The target was a DUF6194 domain-containing protein from Pseudomonadota.

Target sequence: MEMALNDIRDWIQTALQDVEVDDSTADLYFFTGNDAKFPFATIVTHDDDHDSSSQLNREGIYRLNFPTDKETFQSLFPGIRGKADLQKASFNHQASDAFFPHPIYGAMRWVSVVNPDFVWPECKTLLARAREIRELRPTSW

Starting nanobody, numbered sequentially along the chain: QVQLVESGGGLVQAGGSLRLSCAASGSISTFFFMGWYRQAPGKQRELVAAIFFRRLRVYADSVKGRFTLSRDNAKNTVYLQMNSLKPEDTAVYYCNVADEDDYWGQGTQVTVSS

Modelled complex:
């Protein structure tokens, strides 16, 4: 089921507890209530100077991004053991409804998906885990 | 390992300006968080200004319109331009950058006299 951006936002805010959203730009940044430093998910809707491989400047196109743990990342991307493997790999960053390592932050195990559809149920599980990662490892002051 | 060195603090009259600098020993182009915190005596450390994912700039309400965060990737340096300074801006200012690990500077004192 292809998700509208606002449906994903609503699900994150209602199904996951203590979520703060920064929507001051066209992009969305999701934080736990205890961590204003590291978001556990983002939705980006436009290209910028450094992040343009998904060609997001198309109507209705957005990319959902979130961190994963090492085991989950390796399960999603067999053969990617570290930065060197990631640099050699070739991913279609424009493909909708498919997971790929974040074009910039994939080395830190961030995962991306453009306009999730059939993978949306899996996204829900991954988003819940991403929030748990931030809750268990809050920003130090 | 990245080391951060703040500079540019000092004593300034209310209404004045300072520019804080944070020089990194390595590249900062891949960090998804870069920011400045401050801590006044007897208070908790608070976020002053930050940039997330090279896209989102956030400022504390108390400094909006007066402070500007910027960076120079070629110099591996993050800046905080502080204008229209007030006595309540008096604090130790800390630079912070992050990837999977946090990196903090030693802090630089800013004192704003009335």
């Amino acid at each position: 089921m292809e998700m509208a951006l606002n449906d994903i936002r609503d699900w994150i805010q209602t199904a996951l507890q203590d979520v703060e959203v920064d929507d001051s730009t066209a992009d969305l940044y999701f934080f736990t209530g205890n961590d204003a430093k590291f978001p556990f998910a983002t939705i980006v809707t436009h290209d910028d100077d450094h992040d343009s491989s998904s060609q997001l400047n198309r109507e209705g196109i957005y990319r959902l991004n979130f961190p994963t743990d090492k085991e989950t990342f390796q399960s999603l991307f067999p053969g990617i053991r570290g930065k060197a493997d990631l640099q050699k790999a070739s991913f279609n960053h424009q493909a909708s409804d498919a997971f790929f390592p974040h074009p910039i932050y994939g080395a830190m195990r961030w995962v991306s998906v453009v306009n999730p559809d059939f993978v949306w149920p899996e996204c829900k599980t991954l988003l819940a885990r991403a929030r748990e990662i931030r809750e268990l490892r809050p920003t130090s002051w | 390992q990245v080391q951060l060195v703040e500079s540019g603090g000092g004593l300034v009259q209310a209404g004045g300006s300072l520019r804080l600098s944070c020089a990194a020993s390595g590249s900062i182009s891949t960090f998804f968080f870069m920011g400045w915190y401050r801590q006044a005596p007897g208070k908790q450390r608070e976020l002053v200004a930050a940039i997330f994912f090279r896209r989102l700039r956030v400022y504390a309400d108390s400094v909006k319109g007066r402070f500007t965060l910027s960076r120079d990737n070629a110099k591996n340096t993050v800046y905080l331009q502080m204008n229209s300074l007030k006595p309540e801006d008096t604090a130790v200012y800390y630079c912070n950058v992050a990837d999977e690990d946090d990196y903090w500077g030693q802090g630089t004192q800013v004192t704003v006299s009335s």

All structures and binding outcomes here came from calculation, not measurement.

Round 1 substituted F to M at position 53 in CDR2 and A to D at position 98 in CDR3, and the pair was predicted to boost binding greatly. M53 kept the old ring's contacts with target Y105 and W110 but gave up Y29, P39 and T42. D98 stayed against target F38 and added a salt bridge to K37, which alanine could not form. Either substitution may have driven the gain, and both entered the current lead.

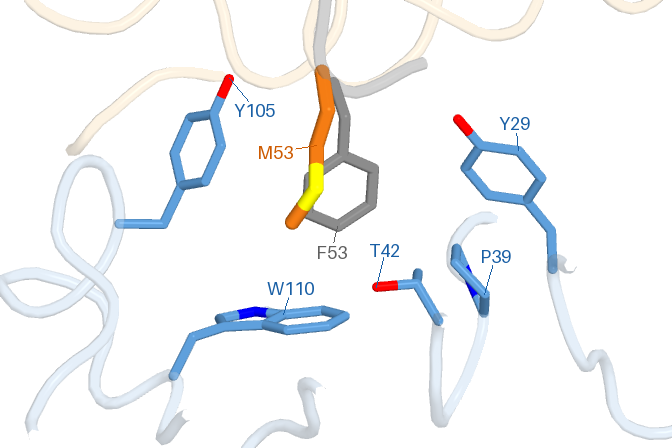
F to M at position 53 near target Y105 and W110, with the old side chain gray, the new one orange and target residues blue. The close-ups each come from a single predicted structure, whose polar contacts are dashed; the text follows the consensus of the predictions, so the two can differ.

Round 2 tried R to W at position 55 in CDR2 and D to W at position 99 in CDR3, which the calculation strongly disfavored. The variant could not be placed reliably on the target. R55 had formed salt bridges with target D27, D48 and D51, and D99 a backbone hydrogen bond to W141. Removing the positive charge from that acidic patch was a plausible cause.

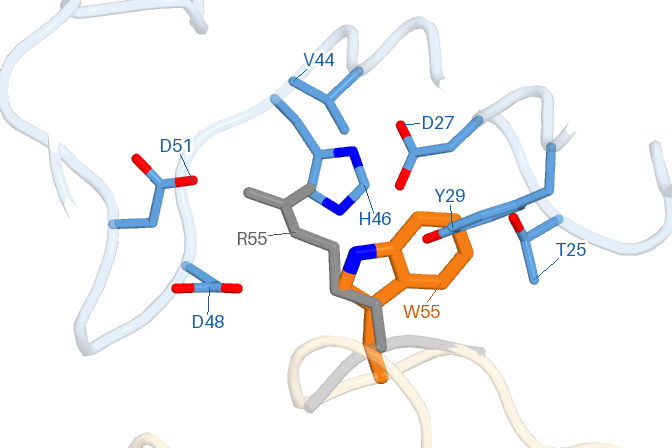
R to W at position 55, laid onto the earlier design's pose, near target D27, D48 and D51.

In round 3, T to S at position 30 in CDR1 and R to F at position 54 in CDR2 gave a far poorer predicted binder. T30 had rested against target I104 and Y105, whereas serine, a methyl group smaller, only grazed I104. F54 kept contact with target H50 and reached Y105, so lost packing at position 30 was the likelier problem.

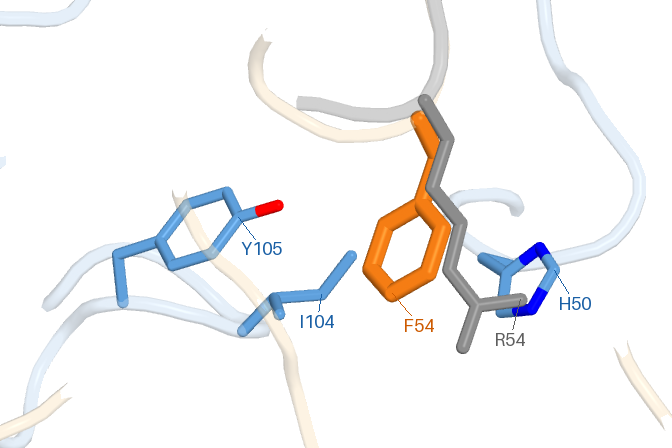
R to F at position 54, with target H50, I104 and Y105.

Round 4 introduced F to Y at position 33 in CDR1 and L to Y at position 56 in CDR2, and was superior by the score. Y33 lay against target K37 and F38 as before. Y56 retained the leucine's contacts with target D22, Y29 and F31 and added a hydrogen bond to D22, a possible source of the gain. Both tyrosines joined the current lead.

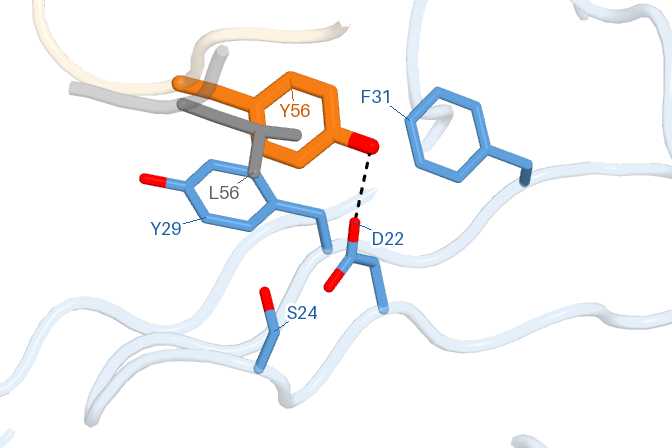
L to Y at position 56, with target D22, Y29 and F31.

Round 5, with F to M at position 32 in CDR1 and M to A at position 53, was predicted to diminish binding. M32 touched the same target residues as the phenylalanine: F38, Y105, M108 and W110. A53 reached target Y105 but no longer W110. Both side chains were smaller and probably filled this hydrophobic surface less well.

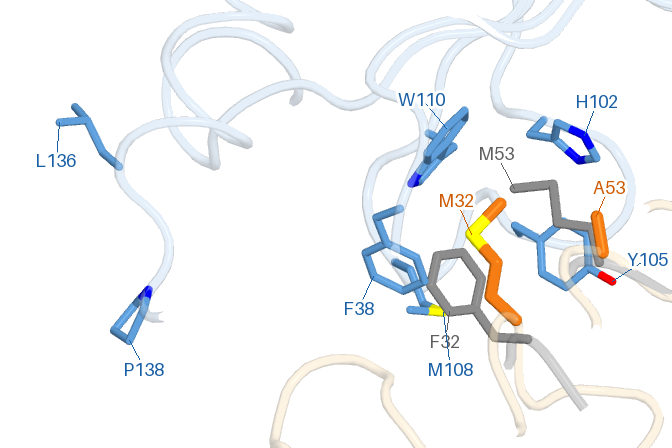
F to M at position 32 and M to A at position 53, near target F38, Y105, M108 and W110.

For round 6, R to Y at position 55 and D to G at position 102 in CDR3 proved far inferior by the score. No dependable binding arrangement emerged. Neither new residue could replace the old salt bridges, from R55 to the target's acidic patch and from D102 to target R137.

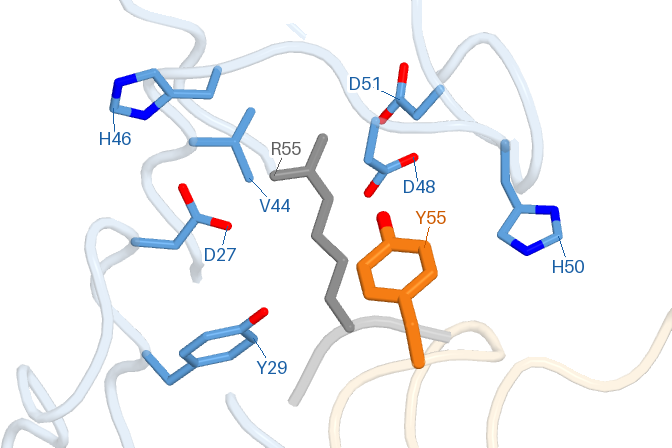
R to Y at position 55, with target D27, H46, D48 and D51.

Round 7 combined M to E at position 53 with N to G at position 96 in CDR3, and was heavily disfavored by the calculation. The variant's placement was again uncertain. Glutamate brought a charge where methionine had met target Y105 and W110, probably a poor match for those rings. Glycine also removed the side chain that had hydrogen-bonded to target K37.

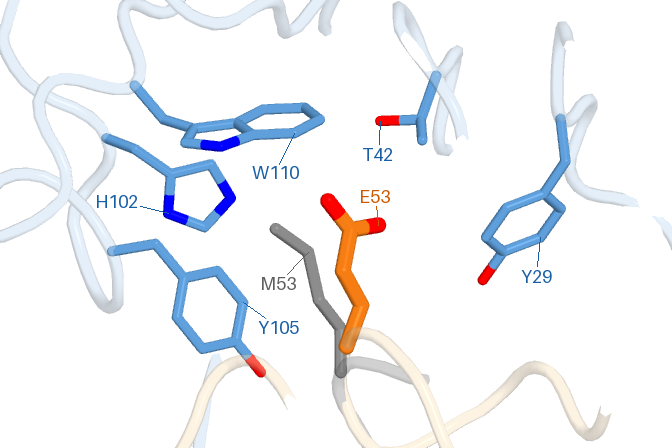
M to E at position 53, near target Y105 and W110.

A poorer predicted binder came from F to L at position 32 and D to T at position 98 in round 8. L32 kept the same hydrophobic neighbors, though without a flat ring. T98 still touched target F38 but lost the salt bridges to K37 and R137, the clearer potential cost.

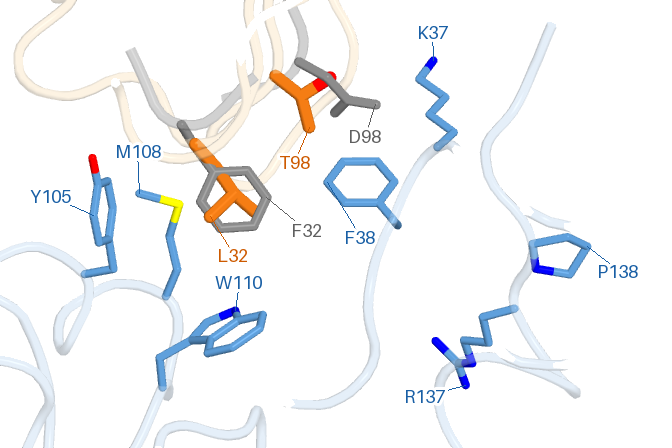
F to L at position 32 and D to T at position 98, near target K37, F38, W110 and R137.

In round 9, F to I at position 52 in CDR2 and D to R at position 99 were disfavored by the calculation. F52 had contacted target F38, P39 and W110, while I52 kept only P39 and picked up target F31. R99 made fuller contact with target M108 than the aspartate had, but this apparently did not offset the lost aromatic packing.

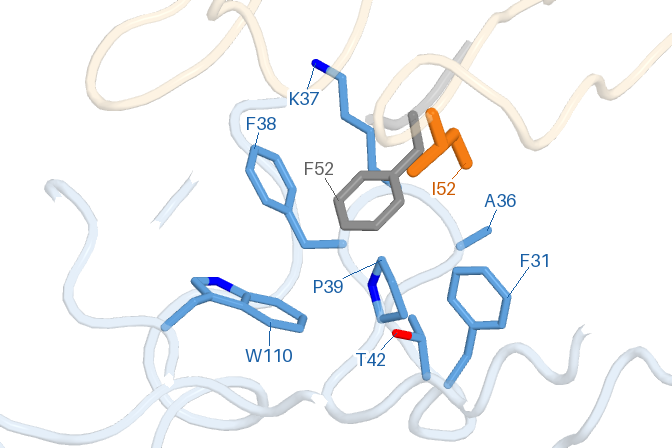
F to I at position 52, with target F31, F38, P39 and W110.

Round 10 made Y to R at position 33 and N to H at position 96, leaving predicted binding essentially unchanged. The nanobody shifted, and R33, H96 and D98 all lost their hold on target K37. New CDR1 contacts with target H50 and Y105 may have compensated. The current lead was kept.

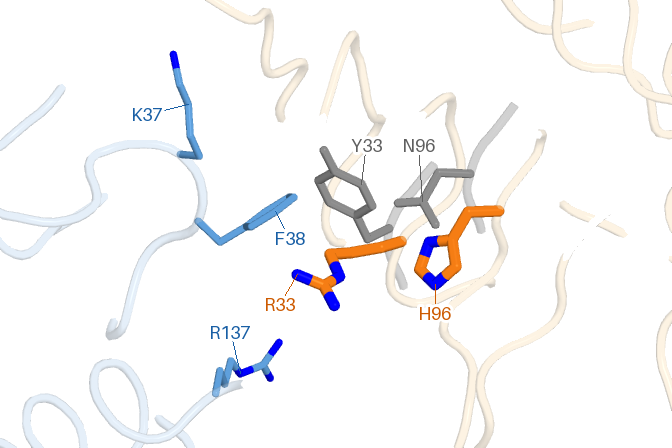
Y to R at position 33 and N to H at position 96, with target K37, F38 and R137.

Round 11 paired F to T at position 32 with R to Y at position 55, and was predicted to diminish binding sharply. In a shifted pose, the small, polar T32 lost target F38. Y55 touched target D48 and hydrogen-bonded to D49, but a neutral ring could not reproduce the arginine's salt bridges.

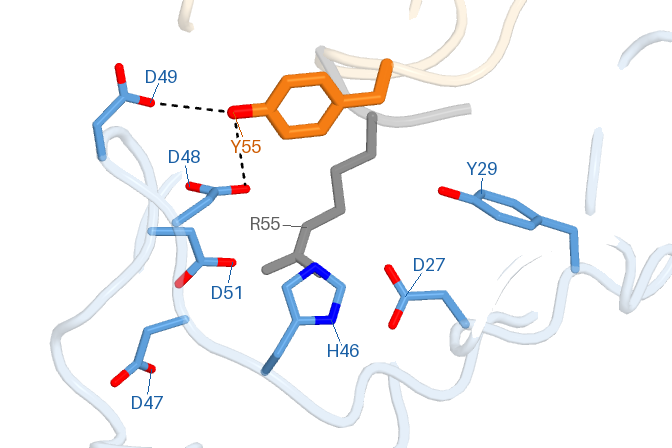
R to Y at position 55, near target D27, D48, D49 and D51.

With T to G at position 30 and R to I at position 55, round 12 yielded a much poorer predicted binder. G30 lost its packing against target I104 and only brushed Y105. I55 made faint contact with target Y29 and D48, leaving the acidic patch without its partner. Both losses echoed earlier rounds.

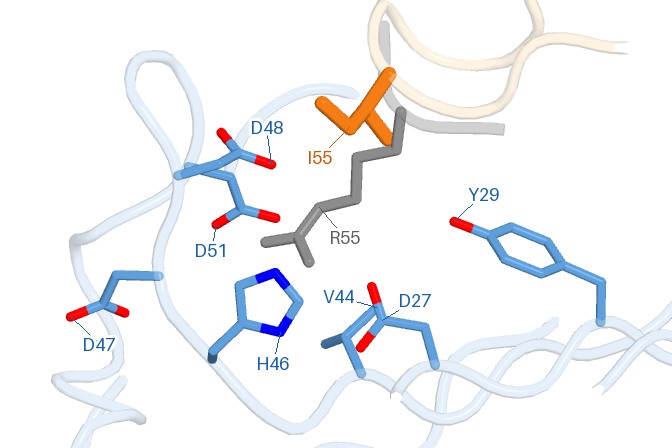
R to I at position 55, with target D27, Y29, D48 and D51.

Round 13 tested Y to A at position 56 and D to E at position 98, and the calculation strongly disfavored them. A56 retained only target Y29, losing F31 and the hydrogen bond to D22. The longer E98 still paired with target K37 but not R137. Its charge was unchanged, so side-chain length or the missing tyrosine was the likelier cause.

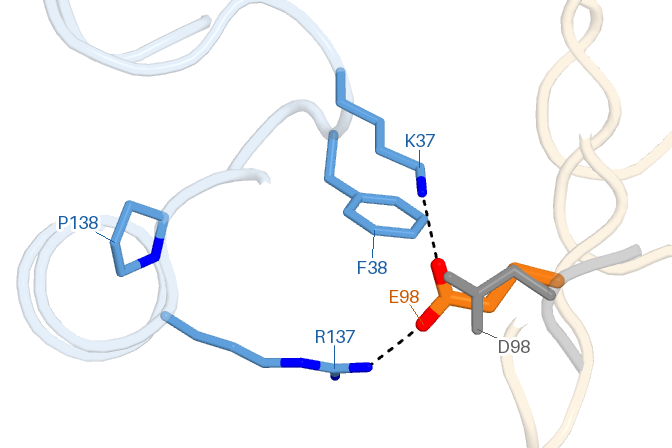
D to E at position 98, with target K37, F38 and R137.

In round 14, F to L at position 52 and D to S at position 101 in CDR3 were inferior by the score. Like isoleucine, L52 held target P39 but lost F38 and W110, again suggesting a need for the ring. D101 had only skimmed target R137 and P138, although the bridge from binder D98 to R137 also disappeared.

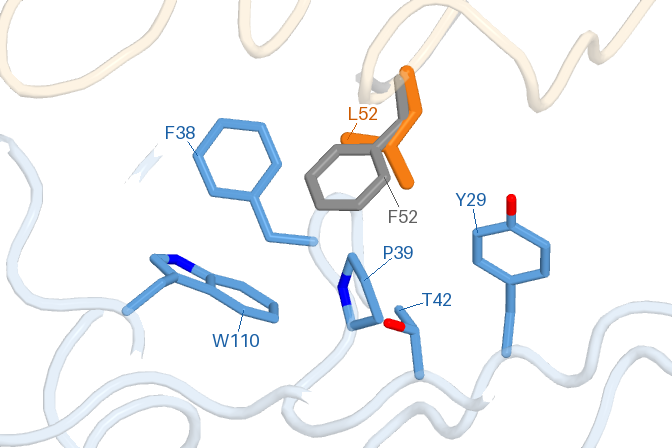
F to L at position 52, with target F38, P39 and W110.

Round 15 brought R to F at position 54 and D to E at position 102, giving a better predicted binder. F54 lay against target H50 without the arginine's hydrogen bond, while E102 left target R137 and only grazed K37. These local changes did not explain the gain, but new contacts elsewhere may have: binder F31 hydrogen-bonded through its backbone to target Y105, F32 reached W141, and framework R71 paired with D49. Meanwhile, binder R55 lost its bridge to target D51, and N96 its bond to K37. Both substitutions entered the current lead, and F54's presence cast further suspicion on S30 in round 3.

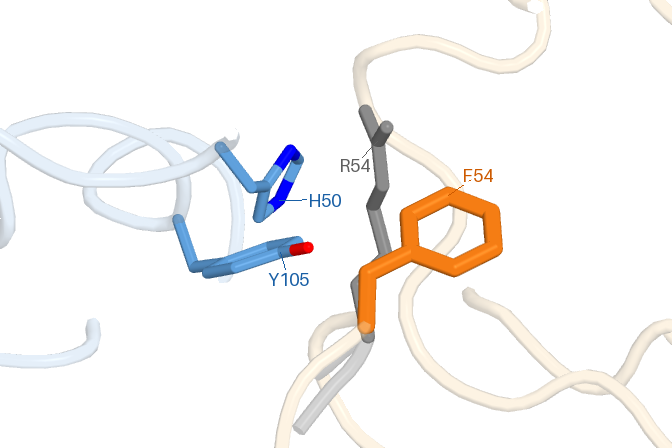
R to F at position 54, with target H50 and Y105.

Round 16 applied S to W at position 29 in CDR1 and D to N at position 98, which were predicted to diminish binding greatly. S29 had lightly touched target H50 and I104, and the bulky tryptophan found no lasting partner. N98 kept the aspartate's shape but replaced its salt bridge to target K37 with a hydrogen bond, suggesting that the charge mattered.

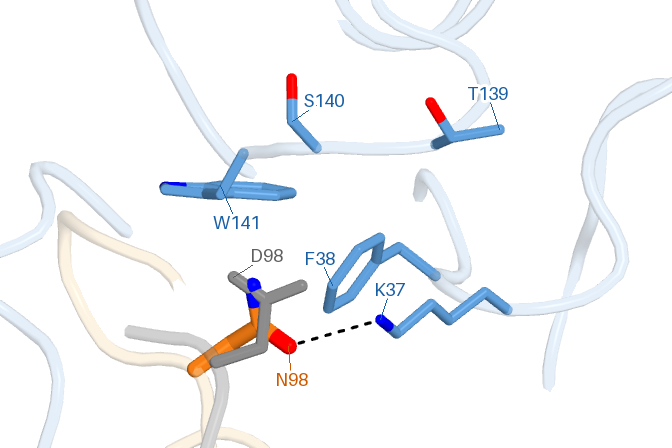
D to N at position 98, near target K37 and F38.

In round 17, F to W at position 52 and Y to F at position 56 were far inferior by the score. W52 gained target F31 and K37, including a hydrogen bond to the K37 backbone, but lost W110, as I52 and L52 had. F56 lost target F31 and, lacking a hydroxyl, the hydrogen bond to D22. Either substitution could have been responsible.

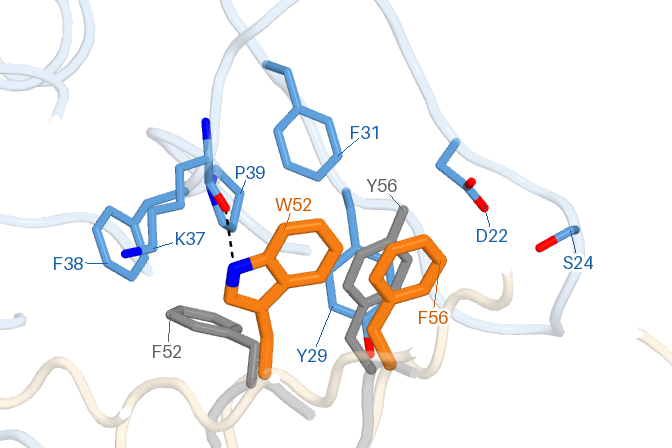
F to W at position 52 and Y to F at position 56, near target D22, F31, K37 and P39.

The best design overall came from round 15 and carried Y33, M53, F54, Y56, D98 and E102. It was a far better predicted binder than the start, with a confidently modelled interface.

Its sequence: QVQLVESGGGLVQAGGSLRLSCAASGSISTFFYMGWYRQAPGKQRELVAAIFMFRYRVYADSVKGRFTLSRDNAKNTVYLQMNSLKPEDTAVYYCNVDDEDEYWGQGTQVTVSS

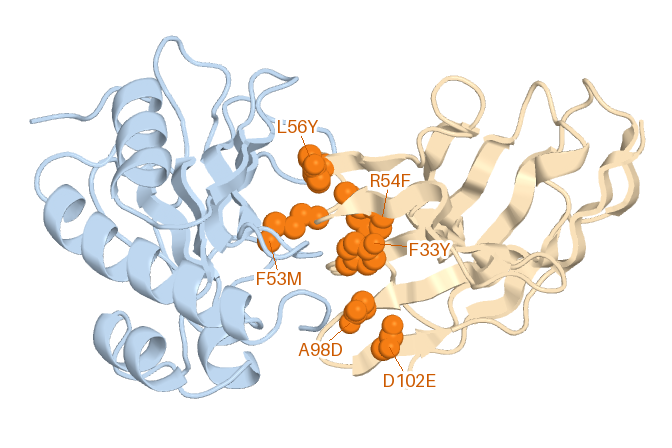
The final complex, with the target pale blue, the binder pale orange and side chains that differ from the start as orange spheres.

Because substitutions came in pairs, each position's preference remained an inference. The predictions favored covering the target's hydrophobic surface around F38, P39, Y105, M108 and W110 with phenylalanines at binder positions 32 and 52 and methionine at 53. They favored complementary charges nearby: arginine at 55 for target D27 and D48, and aspartate at 98 for target K37. Tyrosine at 56 suited target D22, Y29 and F31 by offering both a ring and a hydrogen bond. Threonine at 30 appeared worth keeping, while positions 33, 54, 96 and 102 seemed more tolerant.

The predictions argued most consistently against replacing binder R55 with a neutral residue. They also disfavored designs that shrank positions 30, 32 or 56, put alanine or a negative charge at 53, resized the side chain at 52, or neutralized or lengthened D98.